The starting design is an 84-residue minibinder that lays its second and third helices across the strands of an HMA domain-containing protein from Actinomycetes, reaching into the flanking loops.

Target sequence: MAENIDRTTVLKVSGLTCSNCVRHVSEELEEVEGVKNVSVILNKGGVSDVMVVSDVHLDDQALADAVDEAGNYTLEAIERDE

Starting binder: SEEYEDEELAEIIRKMKRKMKEVAKNKELSKDEIIKAFMDIEEESAEELQRKFAENREKWEKNRSILTREVKRELNRFLREYDS

Here is the predicted structure of the unmutated complex.
Amino acid sequence: MAENIDRTTVLKVSGLTCSNCVRHVSEELEEVEGVKNVSVILNKGGVSDVMVVSDVHLDDQALADAVDEAGNYTLEAIERDE
Amino acid sequence: SEEYEDEELAEIIRKMKRKMKEVAKNKELSKDEIIKAFMDIEEESAEELQRKFAENREKWEKNRSILTREVKRELNRFLREYDS
Repeated sequence: MAENIDRTTVLKVSGLTCSNCVRHVSEELEEVEGVKNVSVILNKGGVSDVMVVSDVHLDDQALADAVDEAGNYTLEAIERDE
Repeated sequence: SEEYEDEELAEIIRKMKRKMKEVAKNKELSKDEIIKAFMDIEEESAEELQRKFAENREKWEKNRSILTREVKRELNRFLREYDS
């Protein structure tokens, strides 16, 4: 089984408004086990793209919990290649 | 499709892909450093896109989504090749 294949996951997140919001979301996501890198393309007033690179499959609940911990944001969707 | 409706988006993506290919060839960079560089290139490309479409929110949002998808495709390609 290819358990170590690196993955990219795009989170669609609303409610992000500034660099502090971006930093908080990035910090919480980086603490999820298996996450290597987080990049946020901020879209003020809309849905922002949060790209998460990992070396394992990331559980939907773990991602949702991280976003909730970062602040009052809404995880609208999780997009995977798999 | 690989054809983009917007020539300005197409140029941004072509430049982005060229930079990513150069980074991926750099033997002095680790896997993690290449991933970081790809993400930095994404941020630069998104900023250029935002400047070009600053006054057209619908077009900005559509083109940004296309950009995100292309970055994801390039990063996944790199990761598969690196681990093989």

All structures and binding changes here are computed predictions, not laboratory measurements.

On helix 2, I35 rests against target N37 and V53, M39 against target S39 and M51, and E42 and A46 against target I41. On helix 3, T68, V71 and L75 cover target V10, M51 and T8, respectively. Salt bridges link K31 to target D6, R64 to target D49 and K72 to target D81. Each mutant is compared with its parent, the best design so far, and residues belong to the binder unless marked as the target's.

R64→H, V71→I and K72→E against the target: predicted to be strongly unfavorable. No reliable pose emerges. The parent's R64 and K72 both pair with target aspartates, so removing one positive charge and reversing the other may be costly, though the larger isoleucine could also crowd target M51.

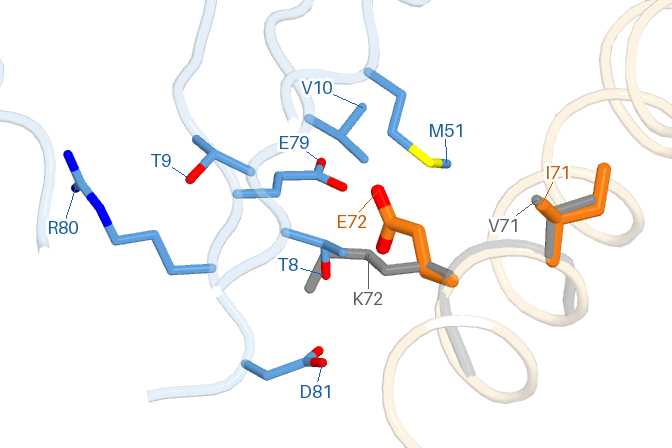
K72→E and V71→I are overlaid on the parent's pose near target T8, V10, M51 and D81, with old side chains gray, new ones orange and target residues blue. Throughout, dashed lines are the polar contacts of just the one model drawn; the description keeps to bonds found in a majority of the models.

Binding-wise, the mutant with K31→R and E42→D is predicted to be about unchanged, and the parent stays. Position 31 trades its salt bridge to target D6 for one to target D55. The shorter D42 loses the hydrogen bond to target S39 and only grazes target I41, suggesting that these contacts are dispensable or offset elsewhere.

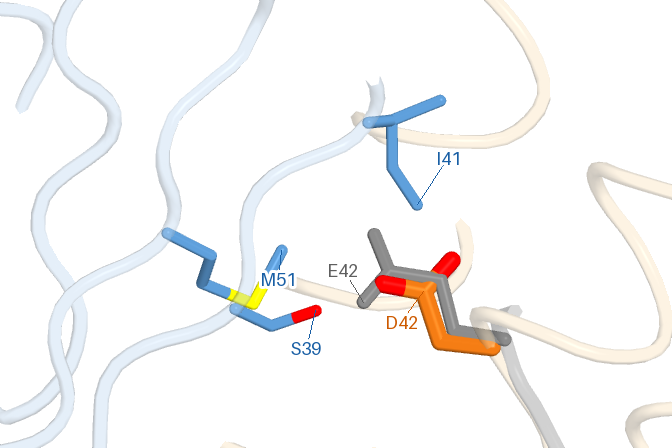
E42→D is shown beside target S39, I41 and M51.

The mutant with E55→G, S65→H and T68→V shows improved predicted binding and becomes the parent. V68 stays against target D49 but gives up threonine's hydrogen bond to it and the contact with target V10. Loop position 55 makes no lasting contact, and position 65 only brushes target K12 and D49, before and after. M39 gains contact with target V53, but the contacts do not clearly explain the improvement.

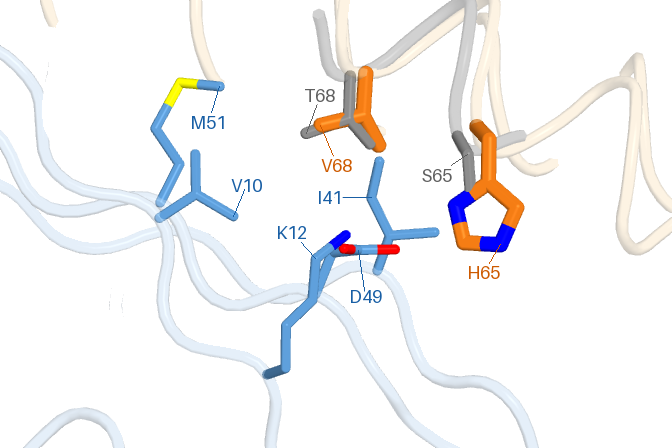
T68→V and S65→H are shown with target V10, K12 and D49.

E42→D, H65→I and L79→N: strongly unfavorable for predicted binding. D42 again loses its hold on target S39 and I41, while I65 scarcely reaches target K12. N79 replaces leucine's packing against target D6 with a hydrogen bond to that residue's backbone and contact with target I5. I35 also parts from target N37 and V68 from target D49, so scattered packing losses may outweigh the gains.

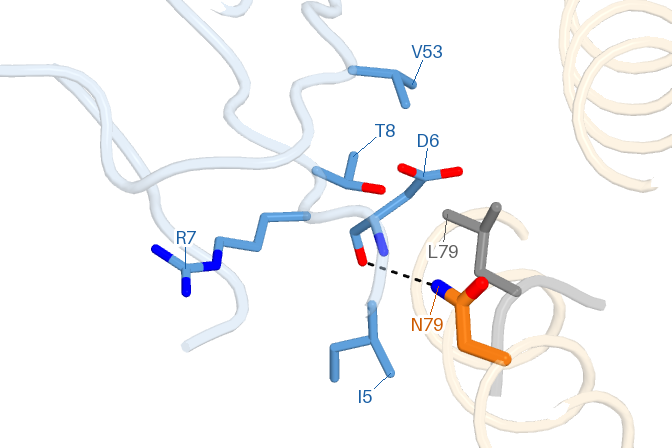
L79→N is shown beside target I5, D6 and R7.

For binding, the mutant with A46→V, N76→L and L79→E is predicted to be severely impaired, and it cannot be placed with confidence. Leucine cannot supply N76's hydrogen bonds to target T8 and D81, glutamate would put a negative charge by target D6, and valine may crowd target I41. Any of these could contribute.

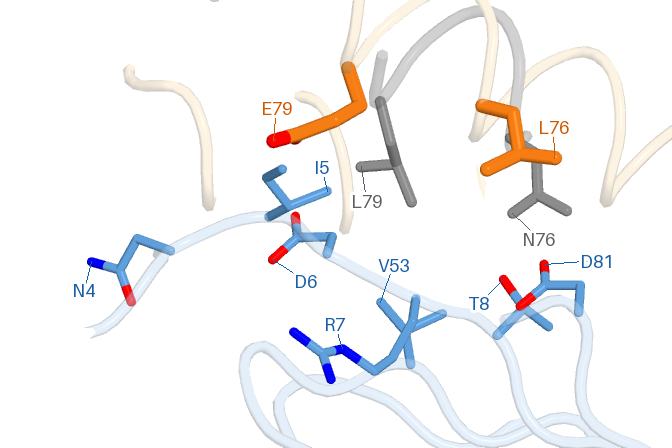
L79→E and N76→L are shown with target D6, T8 and D81.

The mutant with R64→E and N76→D shows better predicted binding, and both mutations are carried forward. Position 64 gives up a salt bridge to target D49 and a hydrogen bond to the backbone of target V47, and now lies against target I41. D76 keeps the hydrogen bond to target T8 but loses the one to target D81.

Both new acids sit near target aspartates, which would ordinarily repel them. Compensation may come from three new hydrogen bonds: H65 to target D49, R57 to the backbone of target G45, and K72 to the backbone of target T8.

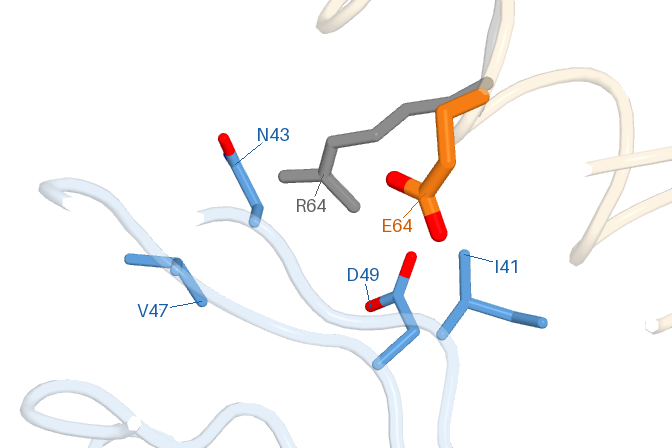
R64→E is shown among target I41, N43, V47 and D49.

K31→P, E43→P and E61→Q against the target: computed to be very unfavorable. P31 loses the salt bridge to target D6, and Q61 loses glutamate's hydrogen bond and packing with target N43. Position 43 has little contact either way, but proline lacks a backbone amide hydrogen, and two of them may destabilize helix 2.

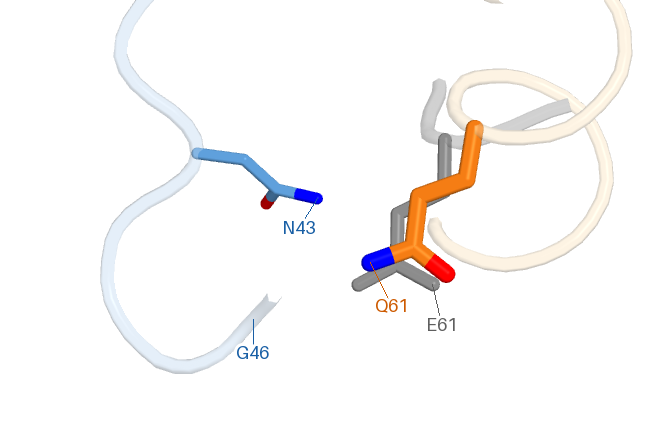
E61→Q is shown beside target N43 and G46.

Binding-wise, the mutant with D32→L and E43→Y is predicted to be badly impaired. Leucine cannot keep D32's salt bridge to target K36, and tyrosine adds bulk where E43 only skims target S39, V40 and I41. With no dependable pose, both remain guesses at the cause.

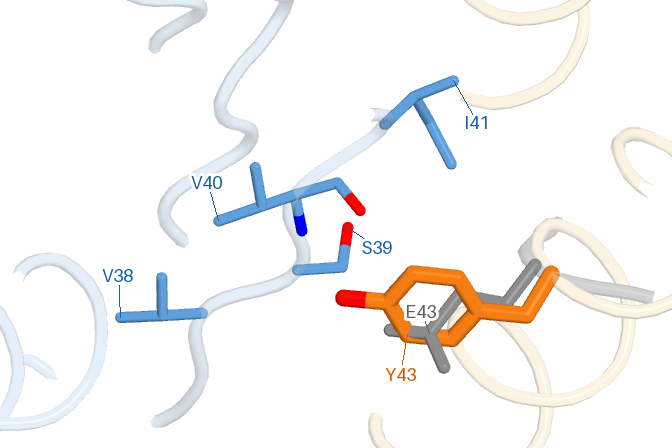
E43→Y is overlaid on the parent's pose near target S39, V40 and I41.

The mutant with I35→F, E42→I and L75→D shows greatly reduced predicted binding, and its pose shifts. F35 keeps contact with target N37 but loses target V53, and I42 cannot hydrogen-bond to target S39. D75 bonds to that serine in place of leucine's packing against target T8. A charge in this nonpolar stretch of helix 3 may help drive the rearrangement.

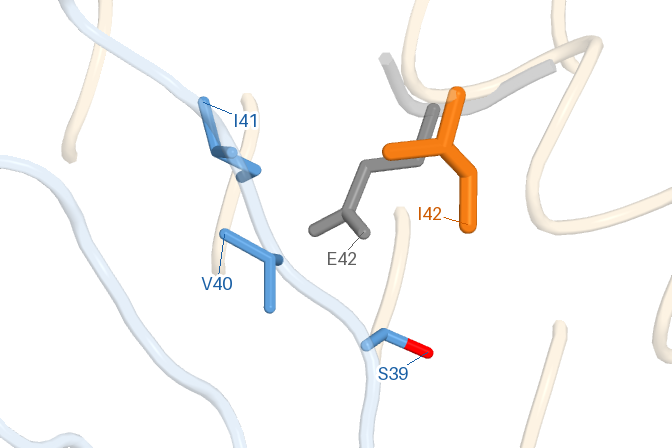
E42→I is shown near target S39, V40 and I41, with the parent laid onto the new pose.

K31→R, E61→Y and D76→P: highly unfavorable in the prediction, with no trustworthy pose. In the parent these positions engage target D6, N43 and T8, respectively. Since R31 appears in an earlier neutral mutant, suspicion falls more on proline distorting helix 3 or tyrosine disrupting the hydrogen bond to target N43.

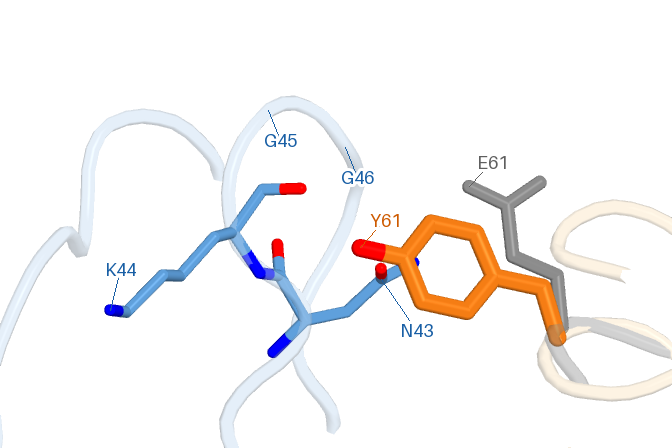
E61→Y is overlaid on the parent's pose beside target N43, K44, G45 and G46.

In binding terms, the mutant with I35→W, E43→H and H65→N is predicted to be much worse. W35 still meets target N37 and V53, and H43 gains packing against target I41. Position 65 switches its hydrogen bond from target D49 to target K12, while M39 loses contact with target N37. The switch, or tryptophan's bulk disturbing its neighbors, may account for the drop.

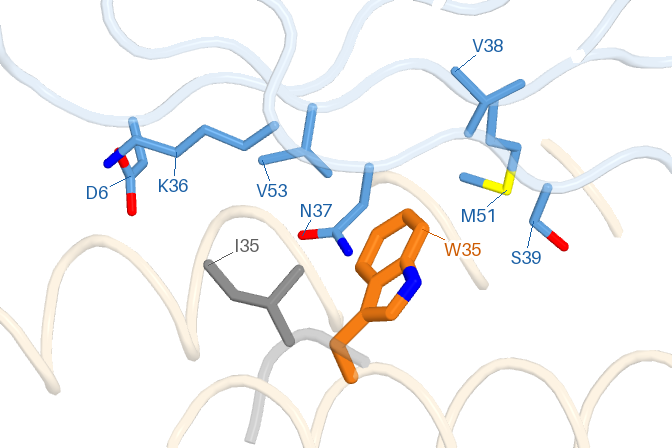
I35→W is shown with target N37, M51 and V53.

The mutant with V71→G and L79→D shows far weaker predicted binding and finds no settled pose. Glycine removes the side chain covering target M51 and tends to loosen a helix. Aspartate replaces a leucine lying against target D6 and R7, possibly bringing two negative charges together.

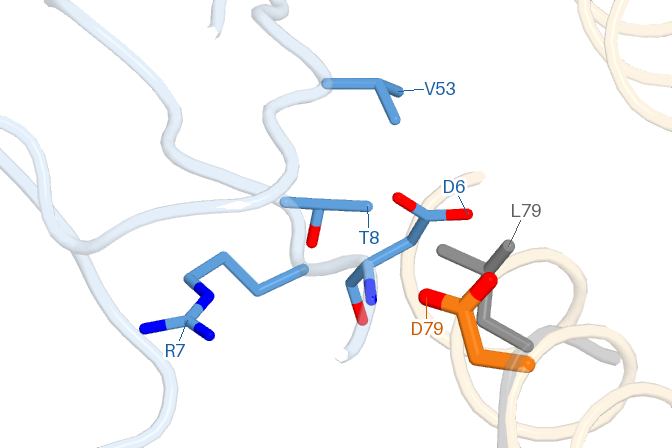
L79→D is overlaid on the parent's pose near target D6, R7 and T8.

K36→L and E64→R against the target: predicted to be unfavorable. Binder position 36 only grazes target N37 with either side chain. The restored arginine recovers its salt bridge to target D49 and its bond to the backbone of target V47, but the hydrogen bonds from H65 to target D49 and from R57 to target G45 disappear. This suggests that arginine competes with H65 for the same aspartate, although the leucine may share the blame.

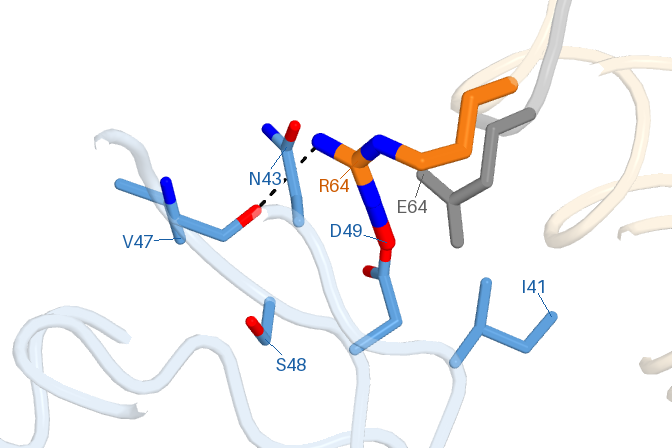
E64→R is shown among target I41, N43, V47 and D49.

Binding-wise, the mutant with D32→W and E43→S is computed to be severely impaired, and its placement is uncertain. Once again the acid paired with target K36 is removed. Small serine and bulky tyrosine at position 43 both accompany a large drop, which points toward the lost salt bridge, though E43 itself may matter.

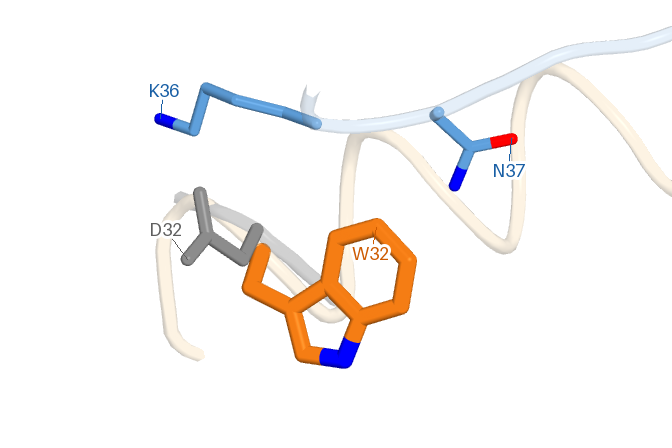
D32→W is overlaid on the parent's pose beside target K36 and N37.

The mutant with M39→Q and W60→F shows sharply reduced predicted binding. M39 spans target N37, V38, S39 and M51, whereas the polar glutamine only hydrogen-bonds to target N37 and leans on target S39. Either ring at position 60 merely brushes target L42 and N43, but neighboring E61 loses its hydrogen bond to that asparagine. The loss of methionine's broad packing is a plausible cause.

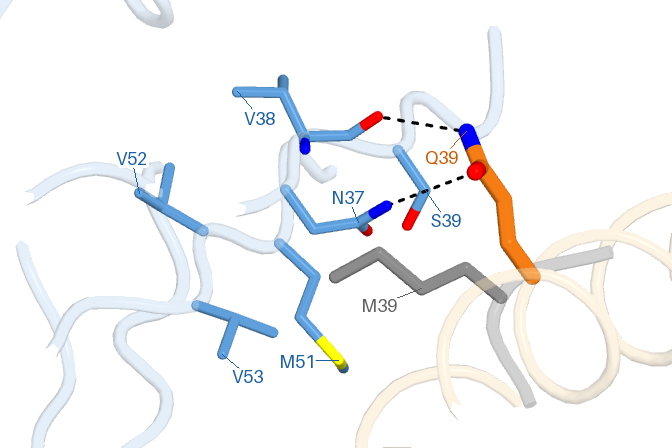
M39→Q is shown with target N37, V38, S39 and M51.

E64→F and H65→N: strongly unfavorable for modelled binding. Phenylalanine extends the packing from target I41 to target N43 and D49, but A46 loses contact with target I41, and N65 lacks histidine's hydrogen bond to target D49. Covering that carboxylate with a ring while removing its polar partner could be costly.

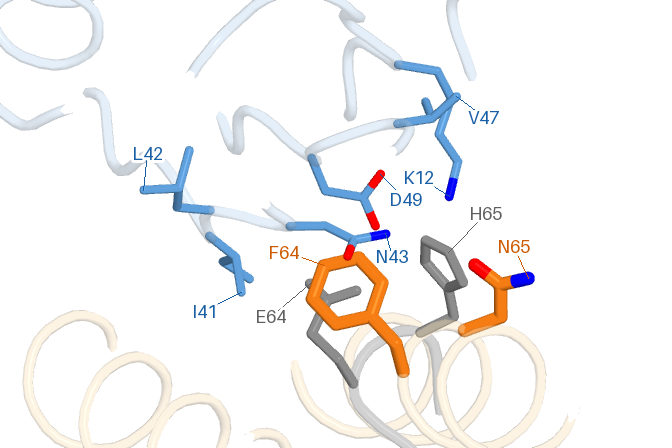
E64→F and H65→N are shown with target K12, I41, N43 and D49.

For binding, the mutant with D32→S, E42→V and D76→S is predicted to be greatly impaired. S32 loses the salt bridge to target K36, and V42 keeps contact with target I41 but cannot bond to target S39. Position 76 redirects its hydrogen bond from target T8 to target D81. The bonds from H65 to target D49 and from K72 to the backbone of target T8 also go, so the damage may be spread over both helices.

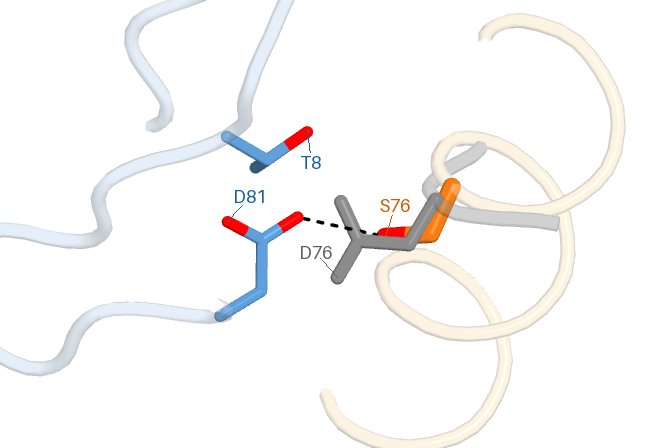
D76→S is shown beside target T8 and D81.

The best design overall carries E55→G, R64→E, S65→H, T68→V and N76→D. It has a confidently modelled interface and is predicted to bind far better than the start.

Final binder: SEEYEDEELAEIIRKMKRKMKEVAKNKELSKDEIIKAFMDIEEESAEELQRKFAGNREKWEKNEHILVREVKRELDRFLREYDS

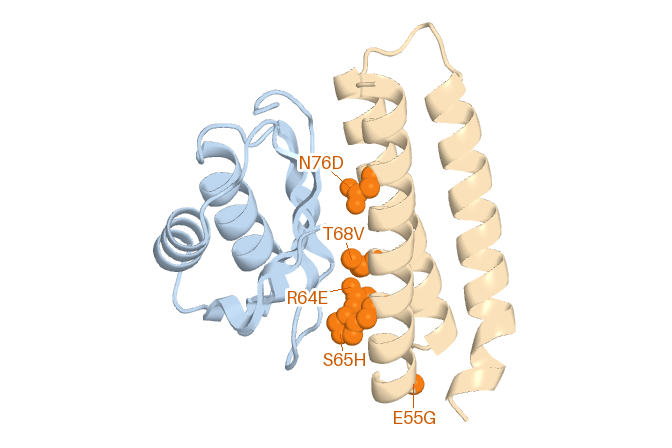
The final complex is shown with the target pale blue, the binder pale orange and the side chains that differ from the start as orange spheres.

The predictions favor a binder that covers this target's strands with moderately sized nonpolar side chains. On helix 2 that means I35 at target V53, a long, flexible M39 reaching from target N37 to M51, and a small A46 at target I41. On helix 3 it means V68, V71 and L75 over target V10, M51 and T8, with L79 by target D6 and R7.

Around that patch, they favor specific polar partners: an acid at 32 for target K36, R57 for the backbone of target K44 and G45, E61 for target N43, H65 for target D49, and K72 and D76 for target T8. Glutamate at 64 appears preferable to arginine despite the nearby target D49, while K31 and E42 seem to tolerate conservative changes made together.

They disfavor mutants that put proline or glycine in the contact helices, polar or charged residues at 39, 75 or 79, or aromatic rings at 35 or 64, and those that remove D32 or H65. Every mutation here comes with at least one other, so each preference is an inference from combined changes.